The target is the mRNA-degrading endonuclease RelE of the RelBE toxin-antitoxin system from Stackebrandtia albiflava.

Target sequence: MVRFAVRFTGSAARTRDDLPGPARRALDDLVERLASDPFLGGAPAEAAAEHSATFGRGGVLEYAVHTRLTTVSVIRIVYMG

Starting antibody Fv, numbered sequentially along each chain: VH: QVQLVQSGAEVKKPGSSVKVSCKASGGSFSNYIYSWVRQAPGQGLEWMGWILLILDQINYAQKFQGRVIITADESSNTAYMELNSLKSEDTAVYYCAKGGKFSWDPGEGLYDQGMNIWGQGTMVTVSS VL: DIVLTQTPLSLPVSLGDQASISCRSSQSLLDSDGDTYLHWYLQKPGQSPKLLIYKVSNRASGVPDRFSGSGSGTDFTLKISRVEAEDLGVYFCSQDLHLPSITFGAGTKLELK

The predicted pose of the binder on its target:
């Protein structure tokens, strides 16, 4: 099984770094799941297609899967507290 | 016009290290893959690794894992390859090559047309 | 790692000949995006490699139309319709289907008889 690197854009990284402790821990758990399975048990989508997943209470992670790079890139984090 | 200009030839002793630079001119830097490929005298091409700075992603060929360090400096548009614990078998020409453009745009991701720009090569000779 | 096997390793020609070089991959190079990630490079004596053909059949900028690439899956061919002196050198196929593991064929030396 191939482990994916999970990378954050500048703006997504800033949002991640500003999350409250509980939300950050929930995000970290989601990141670990994505590294192990970027499709989270679903059928693979097109490479570079946009995906979303929820974390914690009110968090949404928007990301792309680049299978040829073995990388998940996080495009945006939305957190509504 | 895009060019890759590498640092000059080096003569090294076994056990030492070498750091080769590759300066890119023209166009953007951080969103392209920069690869390092070497060629021993009379031999074929051997991929060593690459860096894609915009994703802070570095990958090494298994053969070189633990001995090679690839870095880049966006402010100077320069990629670097450092090879440690040199042996005579590391005598080769070391090339940097540019290819694979990354885009955040939906539906694009990686635009790959091979390694379309190559540096002039850097001869590294390892001898006692 | 994906192994690329080139044949022949040496190809003696006369100027004006057709030339044909084969590259066989240990695995399919077709990606789920519909593209096949097999490339050809030419290294002329004393020079850096230069991209010739990307993704099987697409000529790189400035490459004459006497060069053509074909193939699918695991079997690929580079053809030169009329060899000129400037075509002499070593031809490498390469794959980057999985970018963390780029590989090259051993090369085919195109040389005068």
């Amino acid at each position: 099984m191939v482990r994916f690197a999970v990378r954050f854009t500048g703006s997504a990284a800033r949002t991640r770094d500003d999350l409250p402790g509980p939300a950050r821990r929930a995000l970290d758990d989601l990141v670990e799941r994505l590294a192990s399975d970027p499709f989270l048990g679903g059928a693979p989508a097109e490479a570079a297609a946009e995906h979303s997943a929820t974390f914690g209470r009110g968090g949404v992670l928007e990301y792309a899967v680049h299978t040829r790079l073995t990388t998940v890139s996080v495009i945006r984090i939305v957190y509504m507290g | 016009q895009v060019q890759l200009v590498q640092s000059g030839a080096e003569v090294k002793k076994p056990g030492s290290s070498v750091k080769v630079s590759c300066k890119a001119s023209g166009g953007s830097f951080s969103n392209y893959i920069y690869s390092w490929v070497r060629q021993a005298p009379g031999q074929g091409l051997e991929w060593m690794g690459w860096i894609l700075l915009i994703l802070d992603q570095i990958n090494y060929a298994q053969k070189f894992q633990g001995r090679v360090i690839i870095t880049a400096d966006e402010s100077s548009n320069t990629a670097y390859m450092e090879l440690n614990s040199l042996k005579s078998e590391d005598t080769a020409v070391y090339y940097c090559a540019k290819g694979g453009k990354f885009s955040w745009d939906p539906g694009e991701g990686l635009y790959d047309q091979g390694m379309n720009i190559w540096g002039q090569g850097t001869m590294v000779t390892v001898s006692s | 790692d994906i192994v690329l096997t080139q044949t022949p390793l040496s190809l003696p020609v006369s100027l004006g000949d057709q030339a044909s070089i084969s590259c066989r991959s240990s695995q399919s190079l077709l990606d789920s995006d519909g593209d096949t990630y097999l490339h050809w490079y030419l290294q002329k004596p004393g020079q850096s490699p230069k991209l010739l053909i990307y993704k099987v059949s697409n000529r790189a900028s400035g490459v004459p139309d006497r060069f053509s690439g074909s193939g699918s899956g695991t079997d690929f061919t580079l053809k030169i319709s009329r060899v000129e002196a400037e075509d002499l050198g070593v031809y490498f196929c390469s794959q980057d289907l999985h970018l963390p593991s780029i590989t090259f064929g051993a090369g085919t030396k195109l040389e005068l008889k």

All structures and binding outcomes here come from computation, not from experiment.

The first variant swaps heavy-chain Leu55 to Glu and light-chain Leu97 to Tyr; predicted affinity decreases relative to the running best, which is the starting design. Heavy-chain Leu55 in CDR-H2 makes a backbone hydrogen bond to target Arg7, and light-chain Leu97 in CDR-L3 makes one to target Arg68. The variant cannot be placed reliably on the target. Backbone bonds could in principle survive either swap, so the new charge or bulk may disturb the loops that present them.

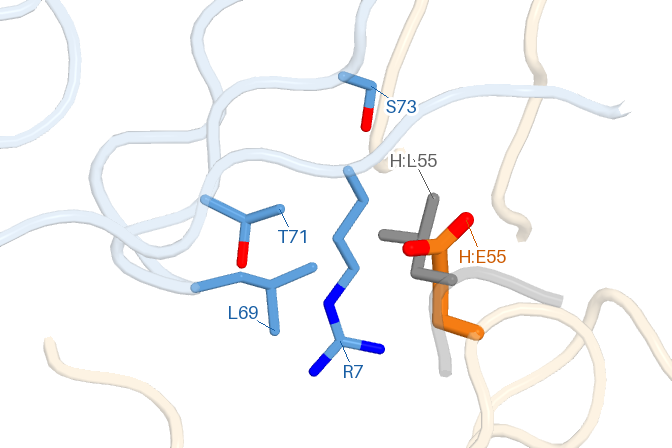
Heavy-chain Leu55 to Glu near target Arg7, Leu69, Thr71 and Ser73, with the old side chain gray, the new one orange and target residues blue. Throughout, dashed lines are the polar contacts of just the one model drawn; the text goes by what most predictions agree on, which may be fewer bonds.

In the variant with heavy-chain Asp56 to Tyr and light-chain Tyr37 to His, predicted recognition of the target is poorer than in the running best. Before the swaps, heavy-chain Asp56 bonds through its backbone to target Arg7, and light-chain Tyr37 in CDR-L1 lies against target Arg68. Afterward, no dependable binding arrangement emerges. Losing an acid near one arginine or shrinking the ring beside the other could each be responsible.

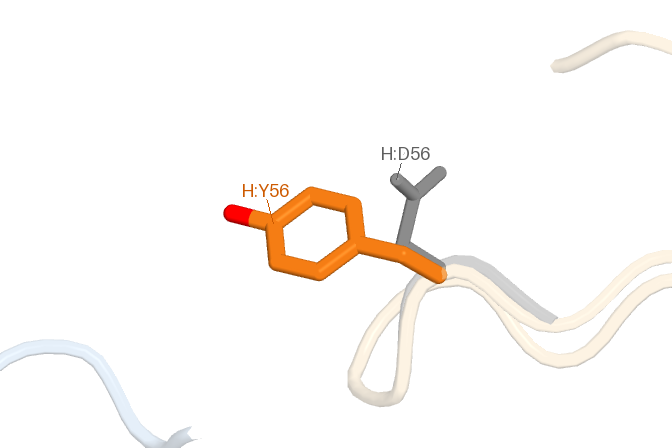
Heavy-chain Asp56 to Tyr, overlaid on the earlier pose, with no target residue near enough to be drawn.

Two changes are made to the binder: heavy-chain Trp104 to Lys and light-chain Asn58 to Asp. The predicted outcome for binding is essentially no change. Heavy-chain Trp104 in CDR-H3 covers target Thr9 and Ser73, whereas the lysine only grazes Thr9. Light-chain position 58 in CDR-L2 makes no lasting contact in either form. Heavy-chain Phe102 gains packing against target Leu69, which may offset the lost ring. Neither swap is carried forward.

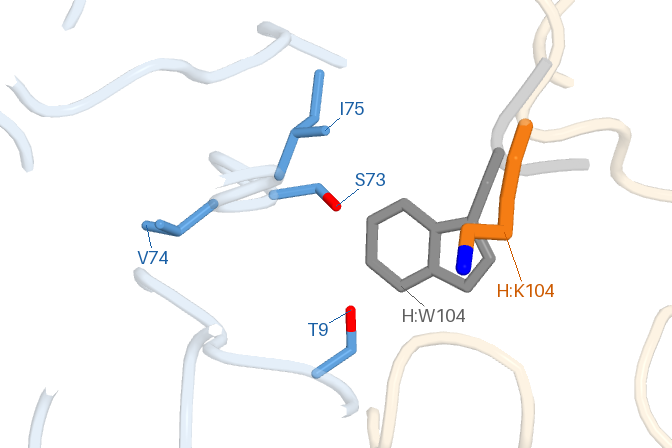
Heavy-chain Trp104 to Lys, with target Thr9, Ser73, Val74 and Ile75.

Following the swap of light-chain Leu97 to Ile, the modelled complex shows about the same binding as the running best. Both residues make the backbone hydrogen bond to target Arg68. An isomer of similar size and hydrophobicity plausibly leaves the main chain where it was. The starting design remains the running best.

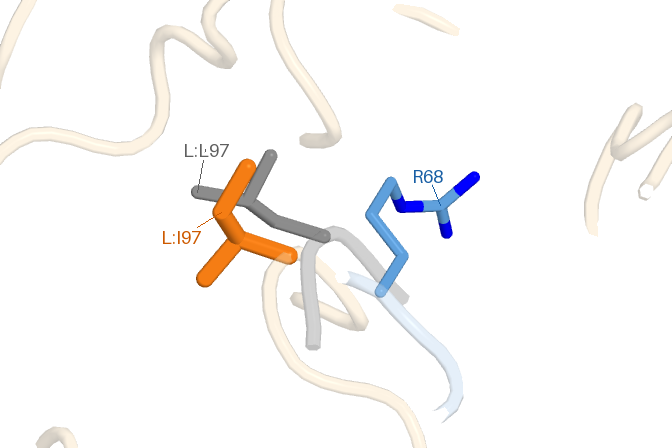
Light-chain Leu97 to Ile beside target Arg68.

With heavy-chain Lys101 to Trp, predicted binding moves upward. The lysine in CDR-H3 has no stable contact, while the tryptophan rests against target His66 and Leu69. The binder also repositions. Heavy-chain Ile54 and Leu55 reach target Thr9 and Ser73, respectively, and light-chain Asp31 hydrogen-bonds to target Thr67. In exchange, heavy-chain Gln57 loses its hydrogen bonds to target Leu69 and Thr71, and heavy-chain Asp112 loses its packing against target Arg68.

The benefit may come from the new packing, from removing a positive charge from a loop that binds an arginine, or from both. This variant becomes the running best.

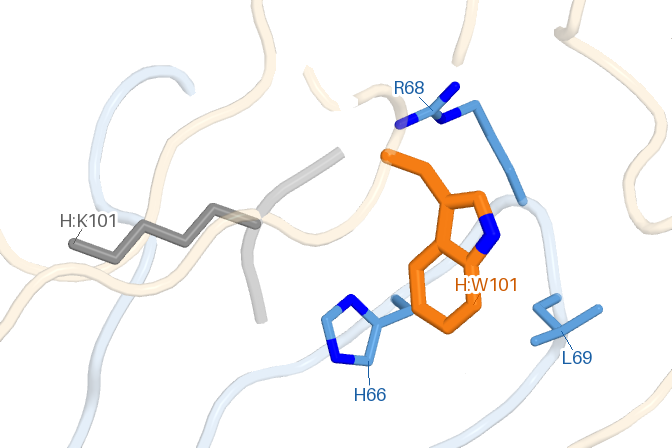
Heavy-chain Lys101 to Trp, with the old binder overlaid on the new pose, beside target His66, Arg68 and Leu69.

The next variant carries heavy-chain Gly109 to Tyr and light-chain Tyr37 to Glu; predicted affinity falls relative to the running best. Heavy-chain Gly109 only skims target Glu50, and light-chain Tyr37 flanks target Arg68. The variant has no trustworthy modelled position. Glutamate might seem a natural partner for arginine, but it lacks the broad face of tyrosine, and replacing glycine may also restrict CDR-H3. The two effects cannot be separated.

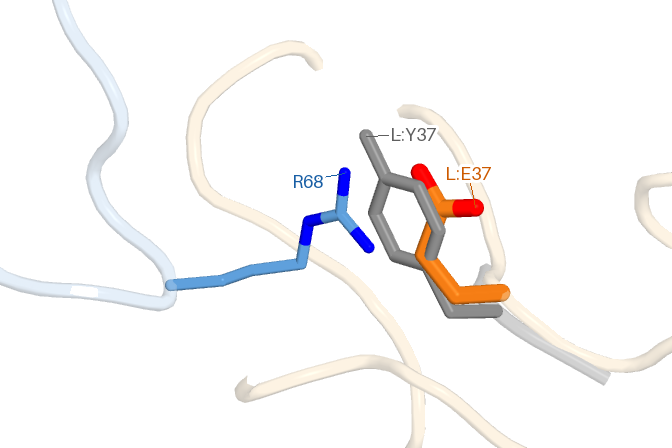
Light-chain Tyr37 to Glu, overlaid on the earlier pose, beside target Arg68.

In the variant with light-chain Asp31 to Glu and light-chain Pro100 to Phe, computed recognition is poorer than in the running best. The longer acid still lies against target Arg68 but loses the hydrogen bond to target Thr67. The phenylalanine meets target Thr70, whereas the proline met Leu69. As the binder shifts, heavy-chain Gln57 recovers its hydrogen bonds and heavy-chain Leu52 meets target Leu69, but the packing on target Arg7, Thr9 and Ser73 by CDR-H2 is lost. The larger side chains may fit less well around target Arg68 and Leu69.

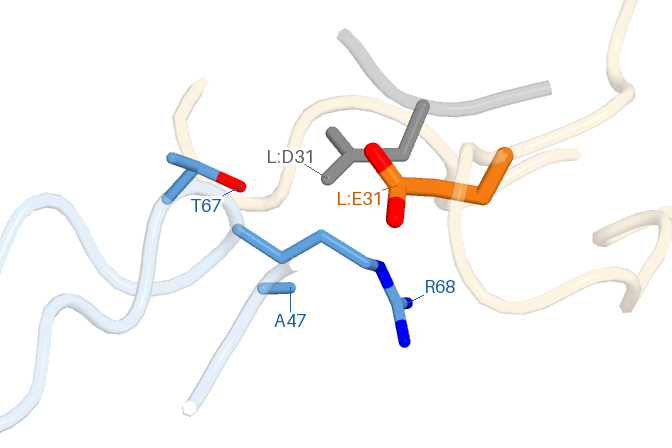
Light-chain Asp31 to Glu, with target Ala47, Thr67 and Arg68.

The binder next receives heavy-chain Trp101 to Ser and light-chain Leu99 to Phe. The predicted outcome is an improvement. The serine gives up the tryptophan's contacts with target His66 and Leu69. Like the leucine before it, light-chain Phe99 in CDR-L3 forms a backbone-to-backbone hydrogen bond with target Arg68 and packs against Arg68 and Leu69. The binder moves again, restoring the hydrogen bonds of heavy-chain Gln57 and bringing heavy-chain Phe102 onto target Leu69, while CDR-H2 loses packing on target Arg7, Thr9 and Ser73.

Similar exchanges occur in the preceding variant, so they alone do not explain the result. A large ring at heavy-chain position 101 is apparently dispensable, although neither swap can be credited individually. Both enter the running best.

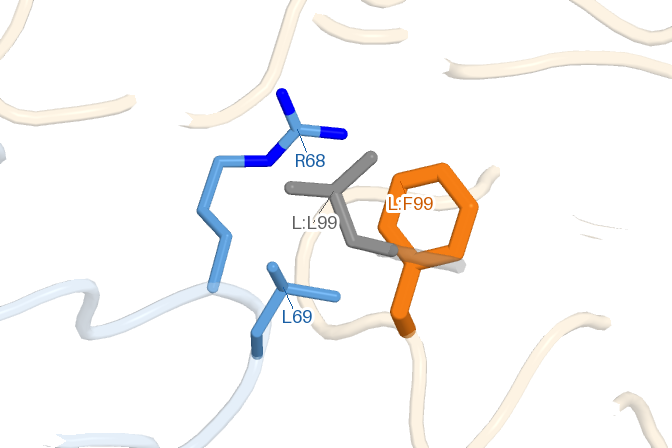
Light-chain Leu99 to Phe beside target Arg68 and Leu69.

Following heavy-chain Asp56 to Pro and light-chain His98 to Tyr, the complex shows severely impaired predicted binding. The proline keeps the backbone hydrogen bond to target Arg7, and the tyrosine, like the histidine, only brushes target Thr67 and Arg68. The losses appear in CDR-H3, where heavy-chain Pro106 leaves target Glu50 and heavy-chain Gly107 loses its backbone bond to target Ala48. Contacts at the swapped positions do not account for so large a drop.

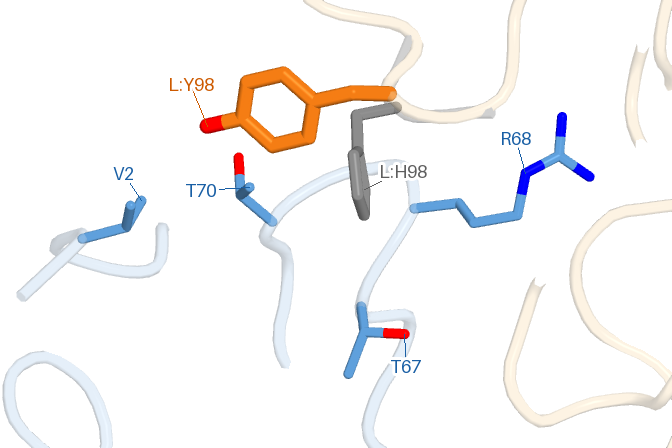
Light-chain His98 to Tyr, with target Val2, Thr67, Arg68 and Thr70.

With heavy-chain Glu108 to Trp and light-chain Asp31 to Gln, predicted binding moves sharply downward. Heavy-chain Glu108 in CDR-H3 has only marginal contact with target Ala48, while light-chain Asp31 sits against target Arg68. No convincing complex is obtained for the variant. Glutamine removes a negative charge beside the arginine, and tryptophan may be too bulky for its place in the loop.

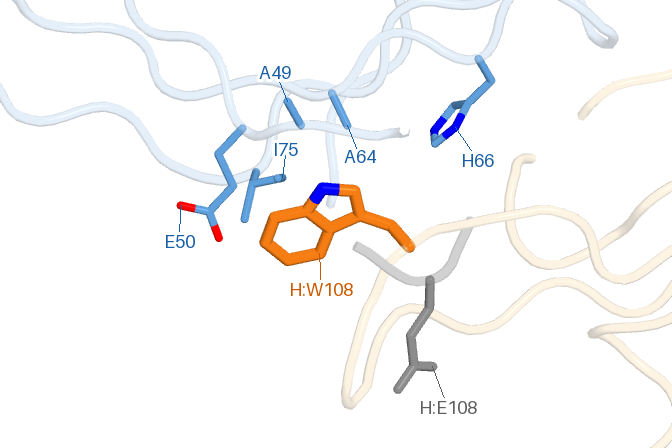
Heavy-chain Glu108 to Trp, with target Ala49, Glu50, Ala64, His66 and Ile75.

Another variant swaps heavy-chain Glu108 to Ile and light-chain Phe99 to Met; predicted affinity increases relative to the running best. The isoleucine makes no persistent target contact, and heavy-chain Gly107 loses its backbone bond to target Ala48. The methionine retains the backbone bond to target Arg68 and the packing against Arg68 and Leu69.

No new contact explains the gain. Removing an acid from a loop near target Glu50 may ease repulsion, or the flexible methionine may fit more closely than a rigid ring. Both swaps are carried forward.

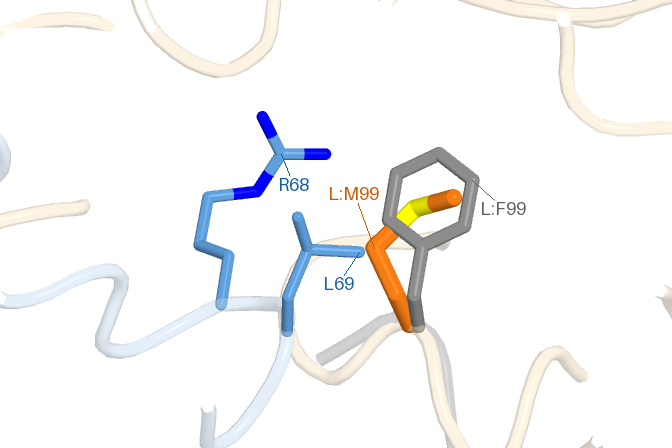
Light-chain Phe99 to Met beside target Arg68 and Leu69.

In the variant with heavy-chain Ser101 to Thr and heavy-chain Trp104 to Phe, predicted recognition is far poorer than in the running best. Neither serine nor threonine engages the target steadily. Heavy-chain Trp104 by now spans target Arg7, Phe8, Thr9 and Ser73, but phenylalanine makes only faint contact with the last two. Heavy-chain Leu55 also loses its hold on target Arg7. New packing by heavy-chain Gln57 on target Thr71 and light-chain Pro100 on target Leu69 does not compensate.

The tryptophan may matter more with this broader footprint than when lysine replaced it earlier, although the threonine could also contribute.

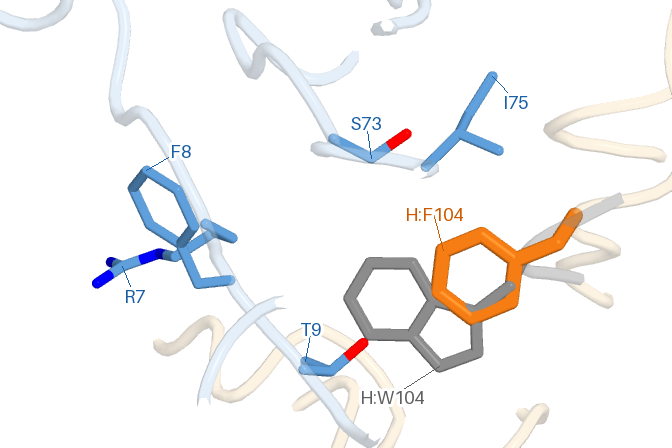
Heavy-chain Trp104 to Phe, with target Arg7, Phe8, Thr9, Ser73 and Ile75.

A single change is made to the binder: heavy-chain Phe102 to Leu. The predicted outcome for binding is a steep decline. The phenylalanine in CDR-H3 lies against target His66 and Leu69, whereas leucine scarcely reaches His66. Light-chain Pro100 gains contact with target Leu69, but heavy-chain Leu55, Asp56 and Trp104 lose interactions with target Arg7. Hydrophobicity alone is apparently insufficient here, and the ring may help seat the binder so that it also reaches that arginine.

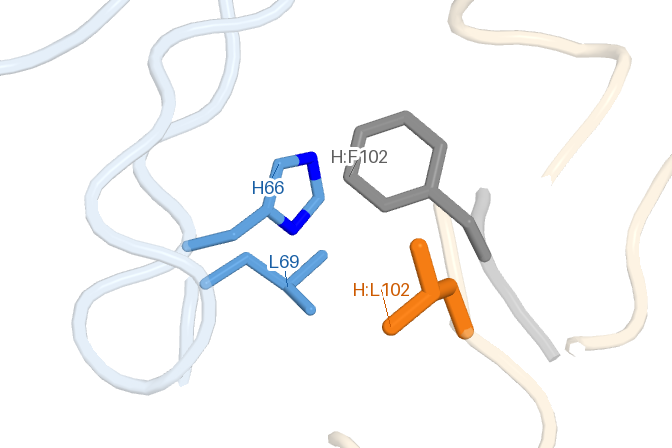
Heavy-chain Phe102 to Leu, with the old binder overlaid on the new pose, beside target His66 and Leu69.

Following heavy-chain Asp112 to Thr and light-chain Asp31 to Ala, the complex shows greatly impaired predicted binding. Both aspartates lie against target Arg68, and the heavy-chain one, in CDR-H3, forms a salt bridge with it. The variant cannot be positioned with confidence. The neutral replacements probably leave the arginine's charge poorly balanced, though the share of each is unknown.

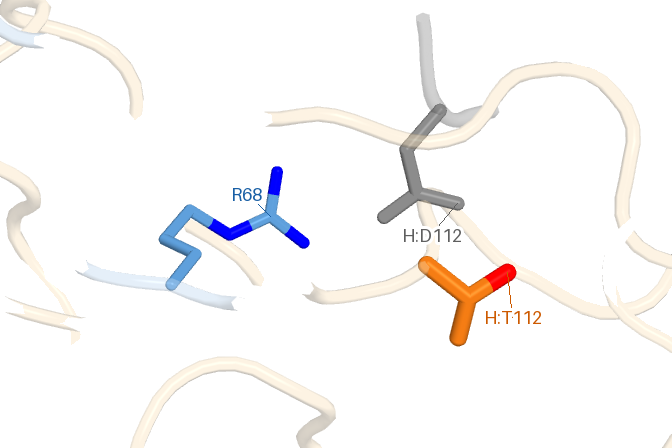
Heavy-chain Asp112 to Thr, overlaid on the earlier pose, beside target Arg68.

With heavy-chain Leu110 to Trp and light-chain Asp96 to Tyr, predicted binding moves strongly downward. Heavy-chain Leu110 in CDR-H3 nestles against target Arg68 and Leu69. Light-chain Asp96 in CDR-L3 gives Arg68 both a salt bridge and a backbone hydrogen bond. No reliable arrangement is found after the swaps, which remove a charge partner and likely crowd the pocket with large rings.

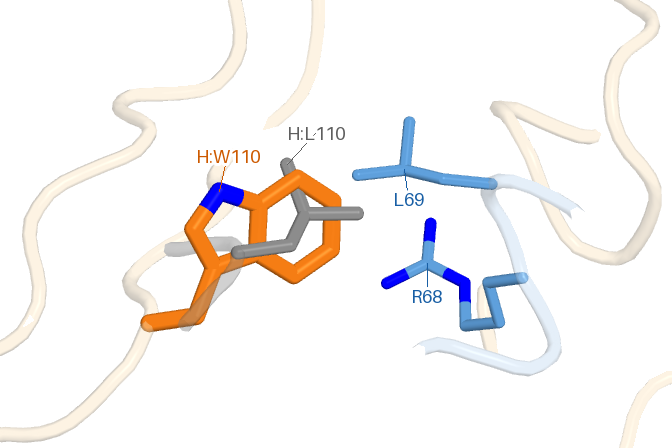
Heavy-chain Leu110 to Trp, overlaid on the earlier pose, beside target Arg68 and Leu69.

The best design overall differs from the start by heavy-chain Lys101 to Ser, heavy-chain Glu108 to Ile and light-chain Leu99 to Met. It is predicted to bind far better than the start, with moderate confidence in the modelled interface.

Its sequence is: VH: QVQLVQSGAEVKKPGSSVKVSCKASGGSFSNYIYSWVRQAPGQGLEWMGWILLILDQINYAQKFQGRVIITADESSNTAYMELNSLKSEDTAVYYCAKGGSFSWDPGIGLYDQGMNIWGQGTMVTVSS VL: DIVLTQTPLSLPVSLGDQASISCRSSQSLLDSDGDTYLHWYLQKPGQSPKLLIYKVSNRASGVPDRFSGSGSGTDFTLKISRVEAEDLGVYFCSQDLHMPSITFGAGTKLELK

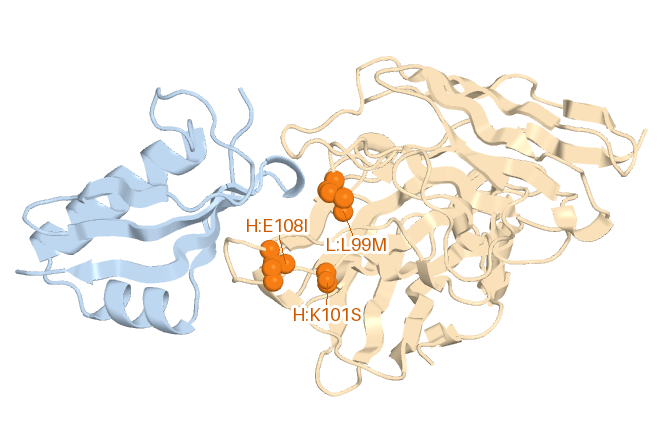
The whole final complex, with the target pale blue, the binder pale orange and side chains that differ from the start as orange spheres.

The predictions favor a binder that encloses target Arg68. Acids at heavy-chain Asp112 and light-chain Asp96 supply salt bridges, light-chain Asp31 and Tyr37 flank the arginine, and the CDR-L3 backbone adds hydrogen bonds. The neighboring target Leu69 suits hydrophobic partners: heavy-chain Trp50, Phe102 and Leu110, and light-chain Met99. Heavy-chain Phe102, which also covers target His66, has the clearest individual support as an aromatic residue worth keeping. On the target's strands, the favored design lays heavy-chain Trp104 across Arg7 to Thr9 and Ser73, while CDR-H2 hydrogen-bonds to target Arg7, Leu69 and Thr71.

The predictions favor uncharged residues at heavy-chain positions 101 and 108, where serine and isoleucine serve without steady target contact. They disfavor shrinking the rings at heavy-chain positions 102 and 104 in this design, neutralizing the acids around target Arg68, and crowding that pocket, although most of this evidence comes from paired swaps.